# Designing a minibinder for a bacterial SnoaL-like domain-containing protein

Target sequence: MINNVVETWHGIISGANPEALNDLLAEDATFYSPVVFTPQQGKQITAMYLLAAFATLAGPDNNFHYTKEVLDGNTAVLEFEATVDGKYINGVDIITCDDAGKIVEFKVMVRPLQAINLLHEKMRAALAQAQG

Starting binder: GEEEEAERAYKELVEEDDEATETLQAAYAALRILKARADNGDKASLRKIYRFALEQFEPLIAQAQERLERRRRRRRRR

A model of the two together, with the target as the first chain:
């Protein structure tokens, strides 16, 4: 179950099949941000945060890649590395699916502190520019 | 008591405003990057991703903006 979810996820983040994201997420999926305290409940908001993470971390100059993948039962733990604005980002995606093979939880944790601050500041700057 | 209920209601309003701001932050951060890639790249897949993101994000952006506007209207009535 989780193996097929991870395979589909890799296809999404490679850019081959971005529309598959809506089909991969359960309607009640929850997203846990490495920056934002409040969990984001719902398929649509989860998809938005995942696309935002993809845009920020997985661009052509970011060298985003998974360094460790552990799959067991309905859970995957995917450790990744990337470089954003010259800063090292190291994080983990913890993905849980239901018995239908839909993602119900996607949790992201990031290190070091400088990486967290960079990601947060990029979100704040983008909003300020959009409003002004 | 009434004070505890009022404090809980205030915290819920503050948390709602934070979520709306975070939603807009995430949405605009993504759209700016994806648009730049779609505009500068030769691949149709880059334009497809940007269009998909626009379609998915528009209702979330609208909801977040309305929540922030409701807060501004409440503050002006005071």
């Amino acid at each position: 179950m989780i193996n097929n979810v991870v395979e589909t996820w890799h296809g999404i983040i490679s850019g081959a099949n971005p529309e598959a994201l809506n089909d991969l997420l359960a309607e009640d999926a929850t997203f846990y941000s490495p920056v934002v305290f409040t969990p984001q409940q719902g398929k649509q908001i989860t998809a938005m945060y995942l696309l935002a993470a993809f845009a920020t971390l997985a661009g052509p100059d970011n060298n985003f890649h998974y360094t460790k993948e552990v799959l067991d039962g309905n859970t995957a733990v995917l450790e990744f590395e990337a470089t954003v604005d010259g800063k090292y980002i190291n994080g983990v995606d913890i993905i849980t699916c239901d018995d239908a093979g839909k993602i119900v939880e996607f949790k992201v944790m990031v290190r070091p502190l400088q990486a967290i601050n960079l990601l947060h500041e990029k979100m704040r700057a983008a909003l300020a520019q959009a409003q002004g | 008591g009434e004070e505890e209920e009022a404090e809980r209601a205030y915290k819920e309003l503050v948390e709602e405003d934070d979520e709306a701001t975070e939603t807009l932050q995430a949405a605009y951060a993504a759209l700016r990057i994806l648009k730049a890639r779609a505009d500068n790249g030769d691949k149709a897949s880059l334009r497809k991703i940007y269009r998909f993101a626009l379609e998915q994000f528009e209702p979330l952006i609208a909801q977040a903006q309305e929540r922030l506007e409701r807060r501004r209207r409440r503050r002006r009535r005071r």

The structures and binding outcomes here are all computed predictions, with no measured affinities behind them.

## The binder's second and third helices

The first design puts methionine in place of binder Gln25, glutamate in place of Ala30 and methionine in place of Phe52. It is predicted to bind much more weakly than the start, which remains the incumbent. Originally, position 25 lies against target Met123, Arg124 and Leu127, position 30 against target Ala52, and position 52 against target Glu19, Asn22 and Leu51. The variant cannot be placed reliably. Burying a charge at position 30 is one possible cause.

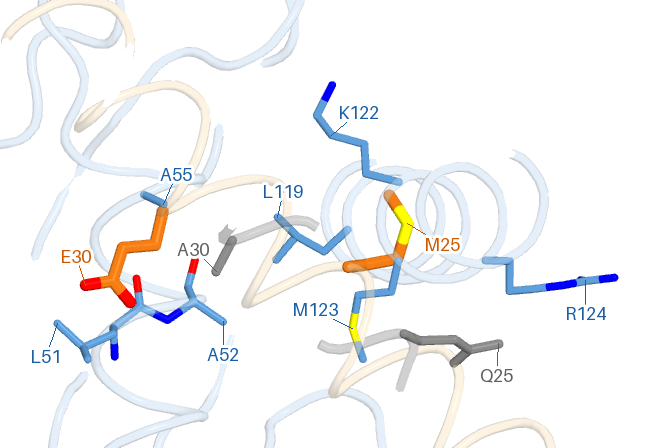
Methionine and glutamate in place of binder Gln25 and Ala30, overlaid on the earlier pose near target Ala52 and Met123, with old side chains gray, new ones orange and target residues blue. In every panel, a dashed line is a polar contact in that particular model; the description keeps to bonds found in a majority of the models.

Valine in place of both binder Thr21 and Leu24, with leucine in place of Arg37, is predicted to be deleterious. In the incumbent, positions 21 and 24 meet target Leu127, the former only faintly, and binder Arg37 hydrogen-bonds to the backbone of target Ala55. A leucine side chain cannot make that bond, though with no dependable model of the complex the cause stays open.

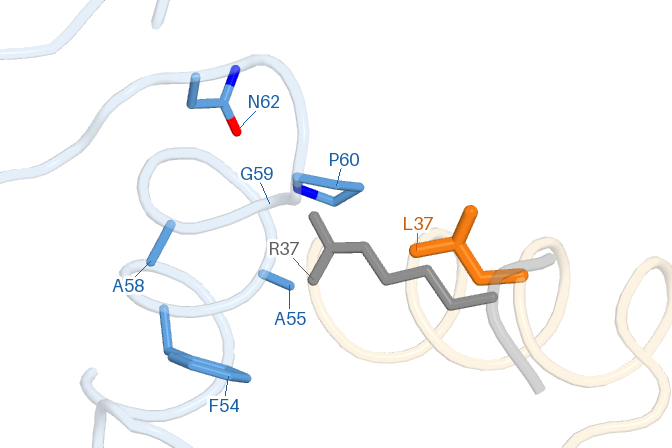
Leucine in place of binder Arg37, overlaid on the earlier pose near target Ala55 and Pro60.

On its own, methionine in place of binder Phe52 is predicted to be neutral, and it is not kept. The ring's contacts with target Glu19, Asn22 and Leu51 disappear, and binder Leu34 leaves target Ala55. These contacts seem dispensable here, so the first design's loss probably involves its other swaps.

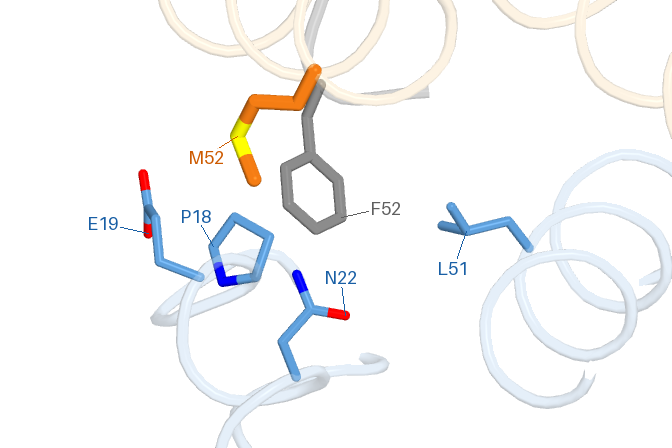
Methionine in place of binder Phe52, beside target Glu19, Asn22 and Leu51.

Tyrosine in place of binder Phe52 is predicted to bind about as tightly as the incumbent, which stays. Of phenylalanine's partners, tyrosine retains only target Leu51, while binder Ile49 gains target Phe54. Position 52 appears to tolerate different large, mostly nonpolar side chains.

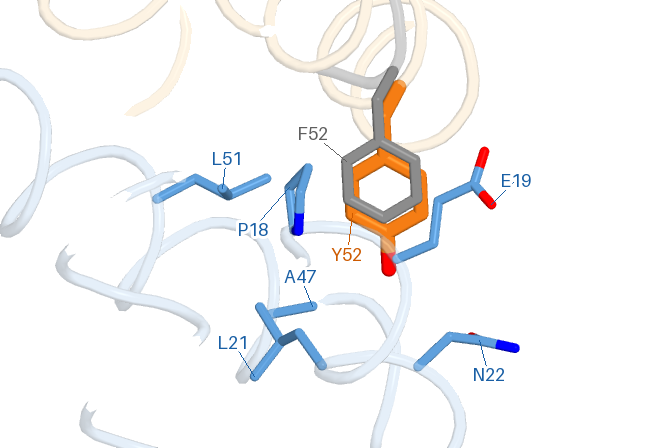
Tyrosine in place of binder Phe52, beside target Glu19, Asn22 and Leu51.

With lysine in place of binder Glu22, valine in place of Ile33 and leucine in place of Phe57, the design is predicted to bind more weakly. In the incumbent, position 22 meets target Val36 and, through a backbone hydrogen bond, Tyr49. Position 33 touches target Ala55, and position 57 covers target Met48 and Leu51. The variant's placement is uncertain, and either charge reversal or reduced hydrophobic bulk could be responsible.

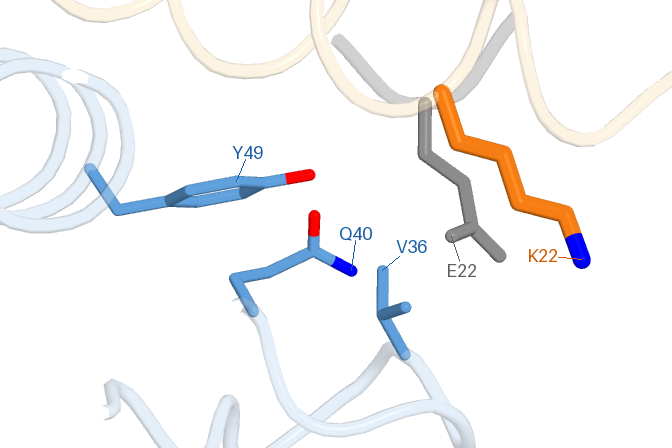
Lysine in place of binder Glu22, overlaid on the earlier pose near target Val36, Gln40 and Tyr49.

## Around target Gln44, Met48 and Leu127

Histidine in place of binder Pro59 is predicted to be beneficial, and this design becomes the incumbent. Proline only grazes target Gln44, whereas histidine rests against it. The binder also shifts: its Glu22 moves from target Val36 to Thr38, its Ala29 takes over target Leu127 from its Leu24, and its Ala30 takes over target Met48 from its Thr23. Proline lacks the amide hydrogen that helices use, so a more regular third helix may matter as much as the new contact.

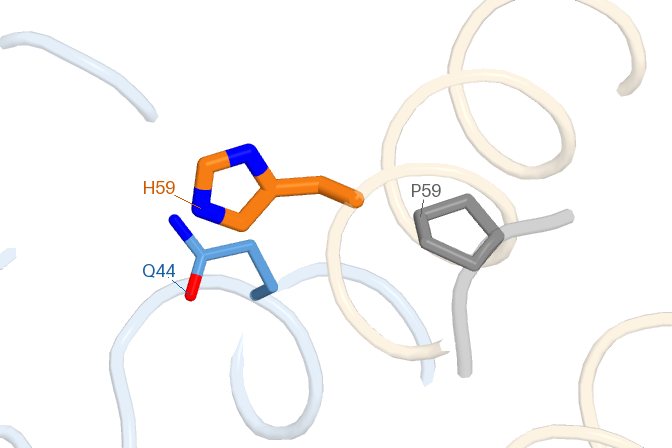
Histidine in place of binder Pro59, beside target Gln44.

Lysine in place of binder Ala53 is predicted to be strongly deleterious. The alanine sits just within reach of target Met48, and the variant yields no credible bound arrangement. A long, charged side chain probably finds neither room nor enough water beside this hydrophobic patch.

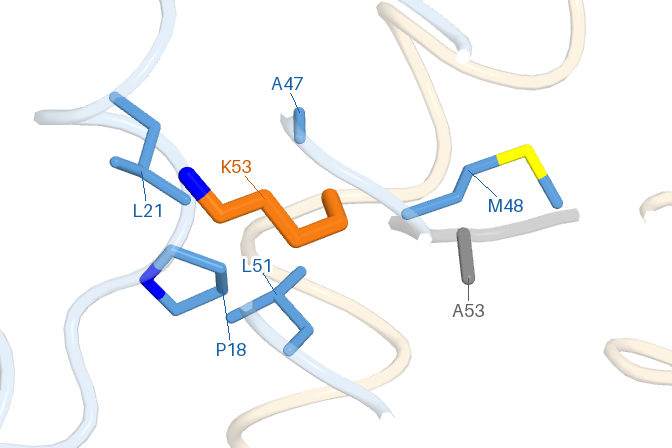
Lysine in place of binder Ala53, overlaid on the earlier pose near target Met48 and Leu51.

A design with phenylalanine in place of binder Ala29, leucine in place of Lys48 and glutamine in place of Leu60 is predicted to bind far more weakly. In the incumbent, position 29 touches target Leu127, position 48 forms a salt bridge with target Glu19, and position 60 leans on target Gln44 and Ile45. No trustworthy complex emerges. Crowding, the missing charge and added polarity are all plausible causes.

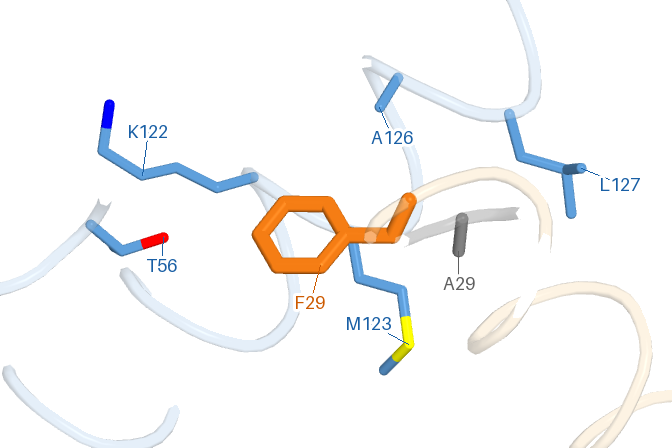
Phenylalanine in place of binder Ala29, near target Met123, Ala126 and Leu127.

With methionine in place of binder Ala30, the design is predicted to bind more tightly, and the swap is carried forward. Alanine reaches only target Met48, while methionine also reaches Tyr49, Ala52 and Met123. Its flexible, nonpolar chain appears to fill a hollow between target helices. Nearby contacts rearrange, with binder Ala29 gaining target Ala126 and binder Ala26 losing target Tyr49.

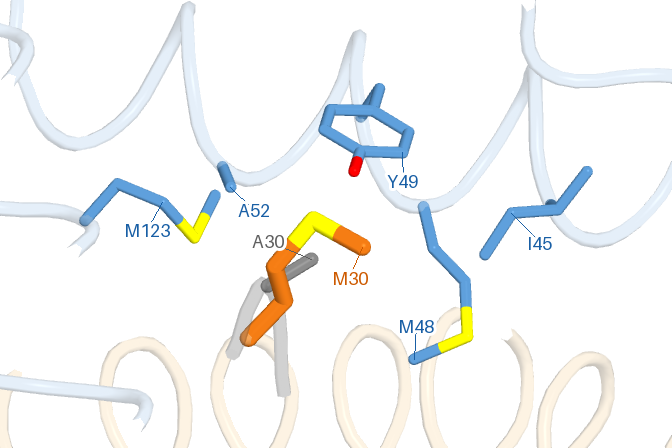
Methionine in place of binder Ala30, among target Met48, Tyr49, Ala52 and Met123.

## The target's C-terminal helix and the patch around its Pro18

Tyrosine in place of binder Gln25, glutamine in place of Arg32 and arginine in place of Lys48 are together predicted to be beneficial, and all enter the incumbent. Position 25 goes from glancing contacts to resting on target Gln131, while position 32 gives up its hydrogen bond to the backbone of target Gln129. Where lysine only brushes target Ala16 and Pro18, arginine lies against Pro18, hydrogen-bonds to Asn17 and pairs with Glu19, as suits its broad, charged tip. Binder Tyr10 also gains a hydrogen bond to the backbone of target Ala130. No single swap can take the credit.

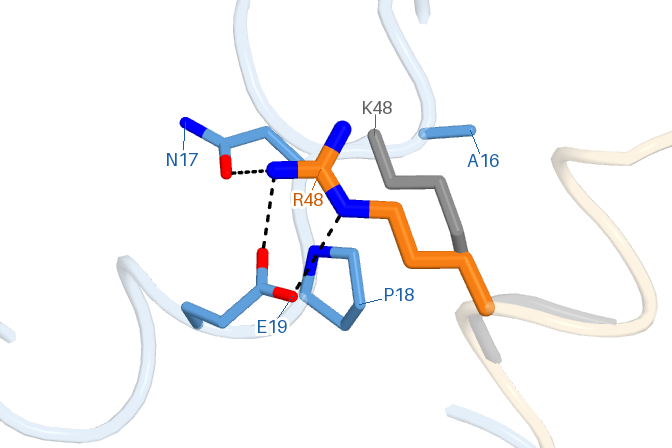
Arginine in place of binder Lys48, beside target Asn17, Pro18 and Glu19.

Lysine in place of binder Ser45 is predicted to be deleterious. It makes fuller contact with target Ala16 than serine does, while binder Thr23 loses target Ile45. These small changes do not clearly explain the result.

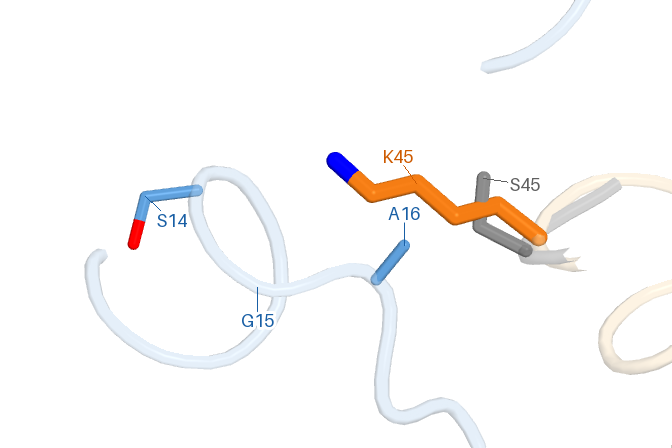
Lysine in place of binder Ser45, near target Ser14, Gly15 and Ala16.

Given tyrosine in place of both binder Ala27 and Gln56, plus glutamine in place of Phe52, the design is predicted to bind much more weakly. In the incumbent, positions 27 and 56 both touch target Met48, and the ring at 52 spans target Pro18, Glu19, Leu21, Asn22 and Leu51. The variant has no reliable placement. The tyrosines may crowd target Met48, and glutamine may be too polar to replace the ring.

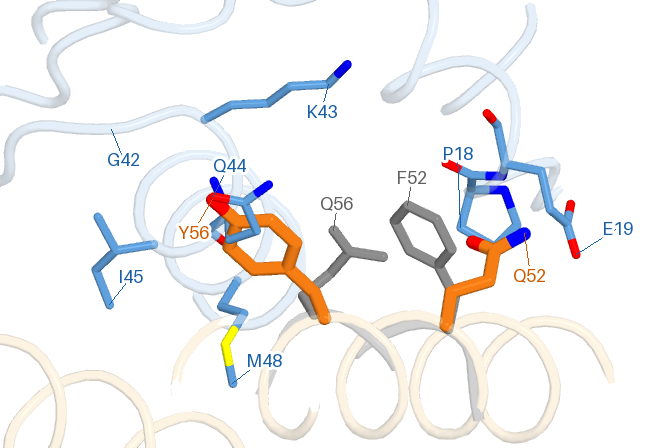
Glutamine and tyrosine in place of binder Phe52 and Gln56, overlaid on the earlier pose near target Pro18, Gln44 and Met48.

## Between target Ala52 and the C-terminal helix

Leucine in place of binder Ala29 is predicted to be strongly deleterious. Alanine nestles against target Ala126 and Leu127, and with leucine no convincing complex forms. The earlier design carrying phenylalanine here fares similarly, suggesting that the helices approach too closely for a large side chain.

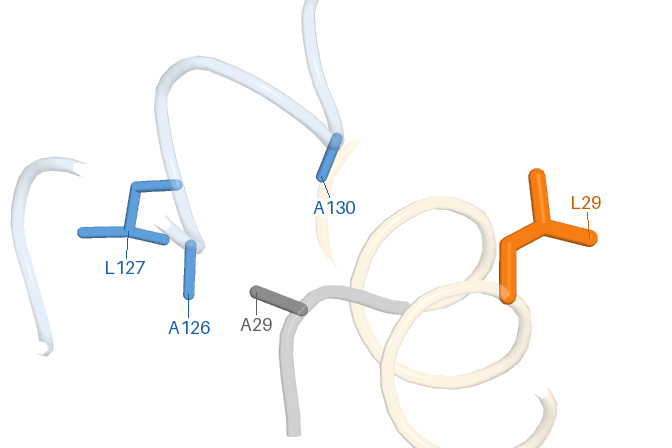
Leucine in place of binder Ala29, overlaid on the earlier pose near target Ala126, Leu127 and Ala130.

Tryptophan in place of binder Tyr25, leucine in place of Ile33 and glycine in place of Leu34 give a design predicted to bind far more weakly. Tryptophan adds contacts with target Leu127 and Ala130, including a hydrogen bond to the Leu127 backbone, and the new leucine adds target Ala52. Glycine, however, abandons target Leu51 and Ala52, and among other rearrangements binder Arg48 loses its bond to target Asn17. Lost packing and glycine's poor helix propensity may outweigh the gains.

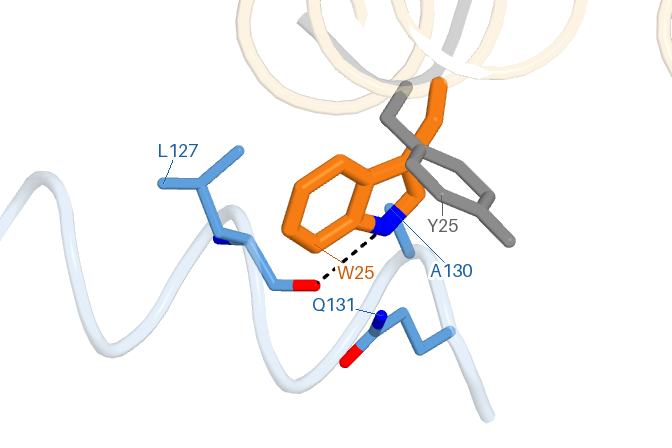
Tryptophan in place of binder Tyr25, beside target Leu127, Ala130 and Gln131.

Tryptophan in place of both binder Ala26 and Met30, with glutamate in place of Leu34, is predicted to be highly deleterious. The incumbent fits position 26 against target Tyr49, position 30 into the adjoining hollow, and position 34 against target Leu51 and Ala52. The variant's contacts cannot be trusted, but rigid indole rings may overfill the space, and a carboxylate is ill suited to nonpolar neighbours.

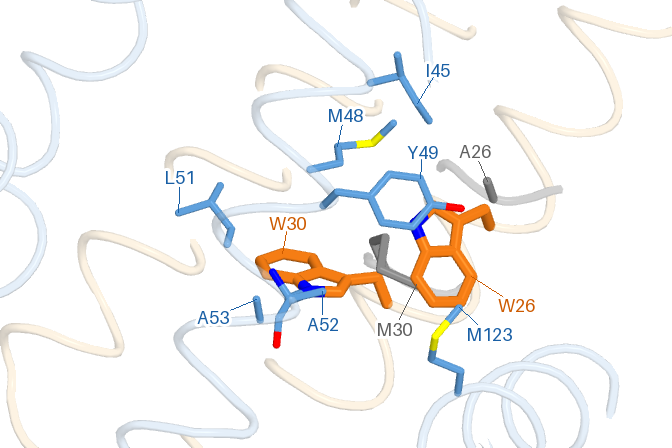
Tryptophans in place of binder Ala26 and Met30, near target Met48, Tyr49 and Met123.

With glutamine in place of binder Tyr25, alanine in place of Met30 and glutamate in place of Arg67, the design is predicted to bind much more weakly. Position 25 trades target Gln131 for Leu127, position 30 keeps only target Met48, and binder Tyr10 loses its bond to target Ala130. Position 67 has no lasting target contact either way. Since methionine at 30 is favored when introduced alone, its removal likely explains part of the loss.

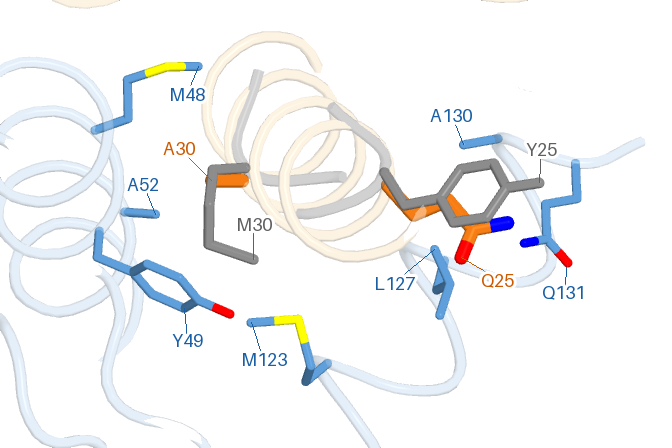
Alanine and glutamine in place of binder Met30 and Tyr25, near target Met48, Met123, Leu127 and Gln131.

Valine in place of binder Leu34, with isoleucine in place of both His59 and Leu60, is predicted to be beneficial, and the design becomes the incumbent. Position 34 keeps target Leu51 and Ala52, position 59 keeps target Gln44, and position 60 adds target Met48 to Gln44 and Ile45. Binder Ile33 gains target Ala52, binder Ile49 gains target Phe54, and binder Arg37 hydrogen-bonds to target Asn62, although binder Ala27 leaves target Met48. The branched side chains may seat both helices better, but their separate effects are unknown.

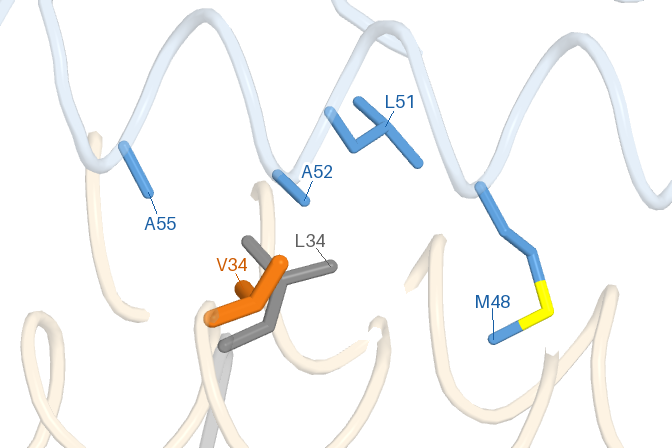
Valine in place of binder Leu34, beside target Leu51, Ala52 and Ala55.

## The interface as a whole

This incumbent is the best design overall and is predicted to bind far more tightly than the start. It carries Tyr25, Met30, Gln32, Val34, Arg48, Ile59 and Ile60 from the accepted swaps.

Final binder: GEEEEAERAYKELVEEDDEATETLYAAYAMLQIVKARADNGDKASLRRIYRFALEQFEIIIAQAQERLERRRRRRRRR

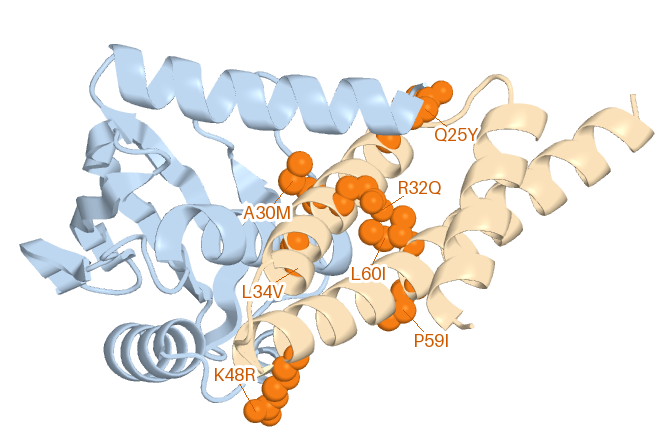
The final complex, with the target pale blue, the binder pale orange and side chains that differ from the start as orange spheres.

The predictions favor a hydrophobic core over target Met48, Tyr49, Leu51 and Ala52. A flexible, nonpolar methionine at binder position 30 has the clearest support, flanked by aliphatic side chains at 33 and 34. On the binder's third helix, Phe57 and Ile60 cover target Met48, Ile49 meets target Leu51 and Phe54, and position 59 does better without proline. Binder position 52 accepts phenylalanine, tyrosine or methionine, at least in the starting design.

At the rim, the favored design uses polar side chains: binder Arg37 toward the target's Ala55 backbone, Asp61 and Asn62, binder Arg48 toward target Asn17 and Glu19, and binder Tyr10 and Tyr25 toward target Ala130 and Gln131. None of these is tested alone.

Single swaps argue against leucine at binder position 29 and lysine at 45 or 53, where the predictions prefer the original small residues. Combined swaps add more tentative warnings against large rings at binder positions 26, 27, 29 and 30, negative charge at 30 or 34, and glycine at 34. Added bulk is favored where the target appears to leave a hollow, and alanine where the helices already meet.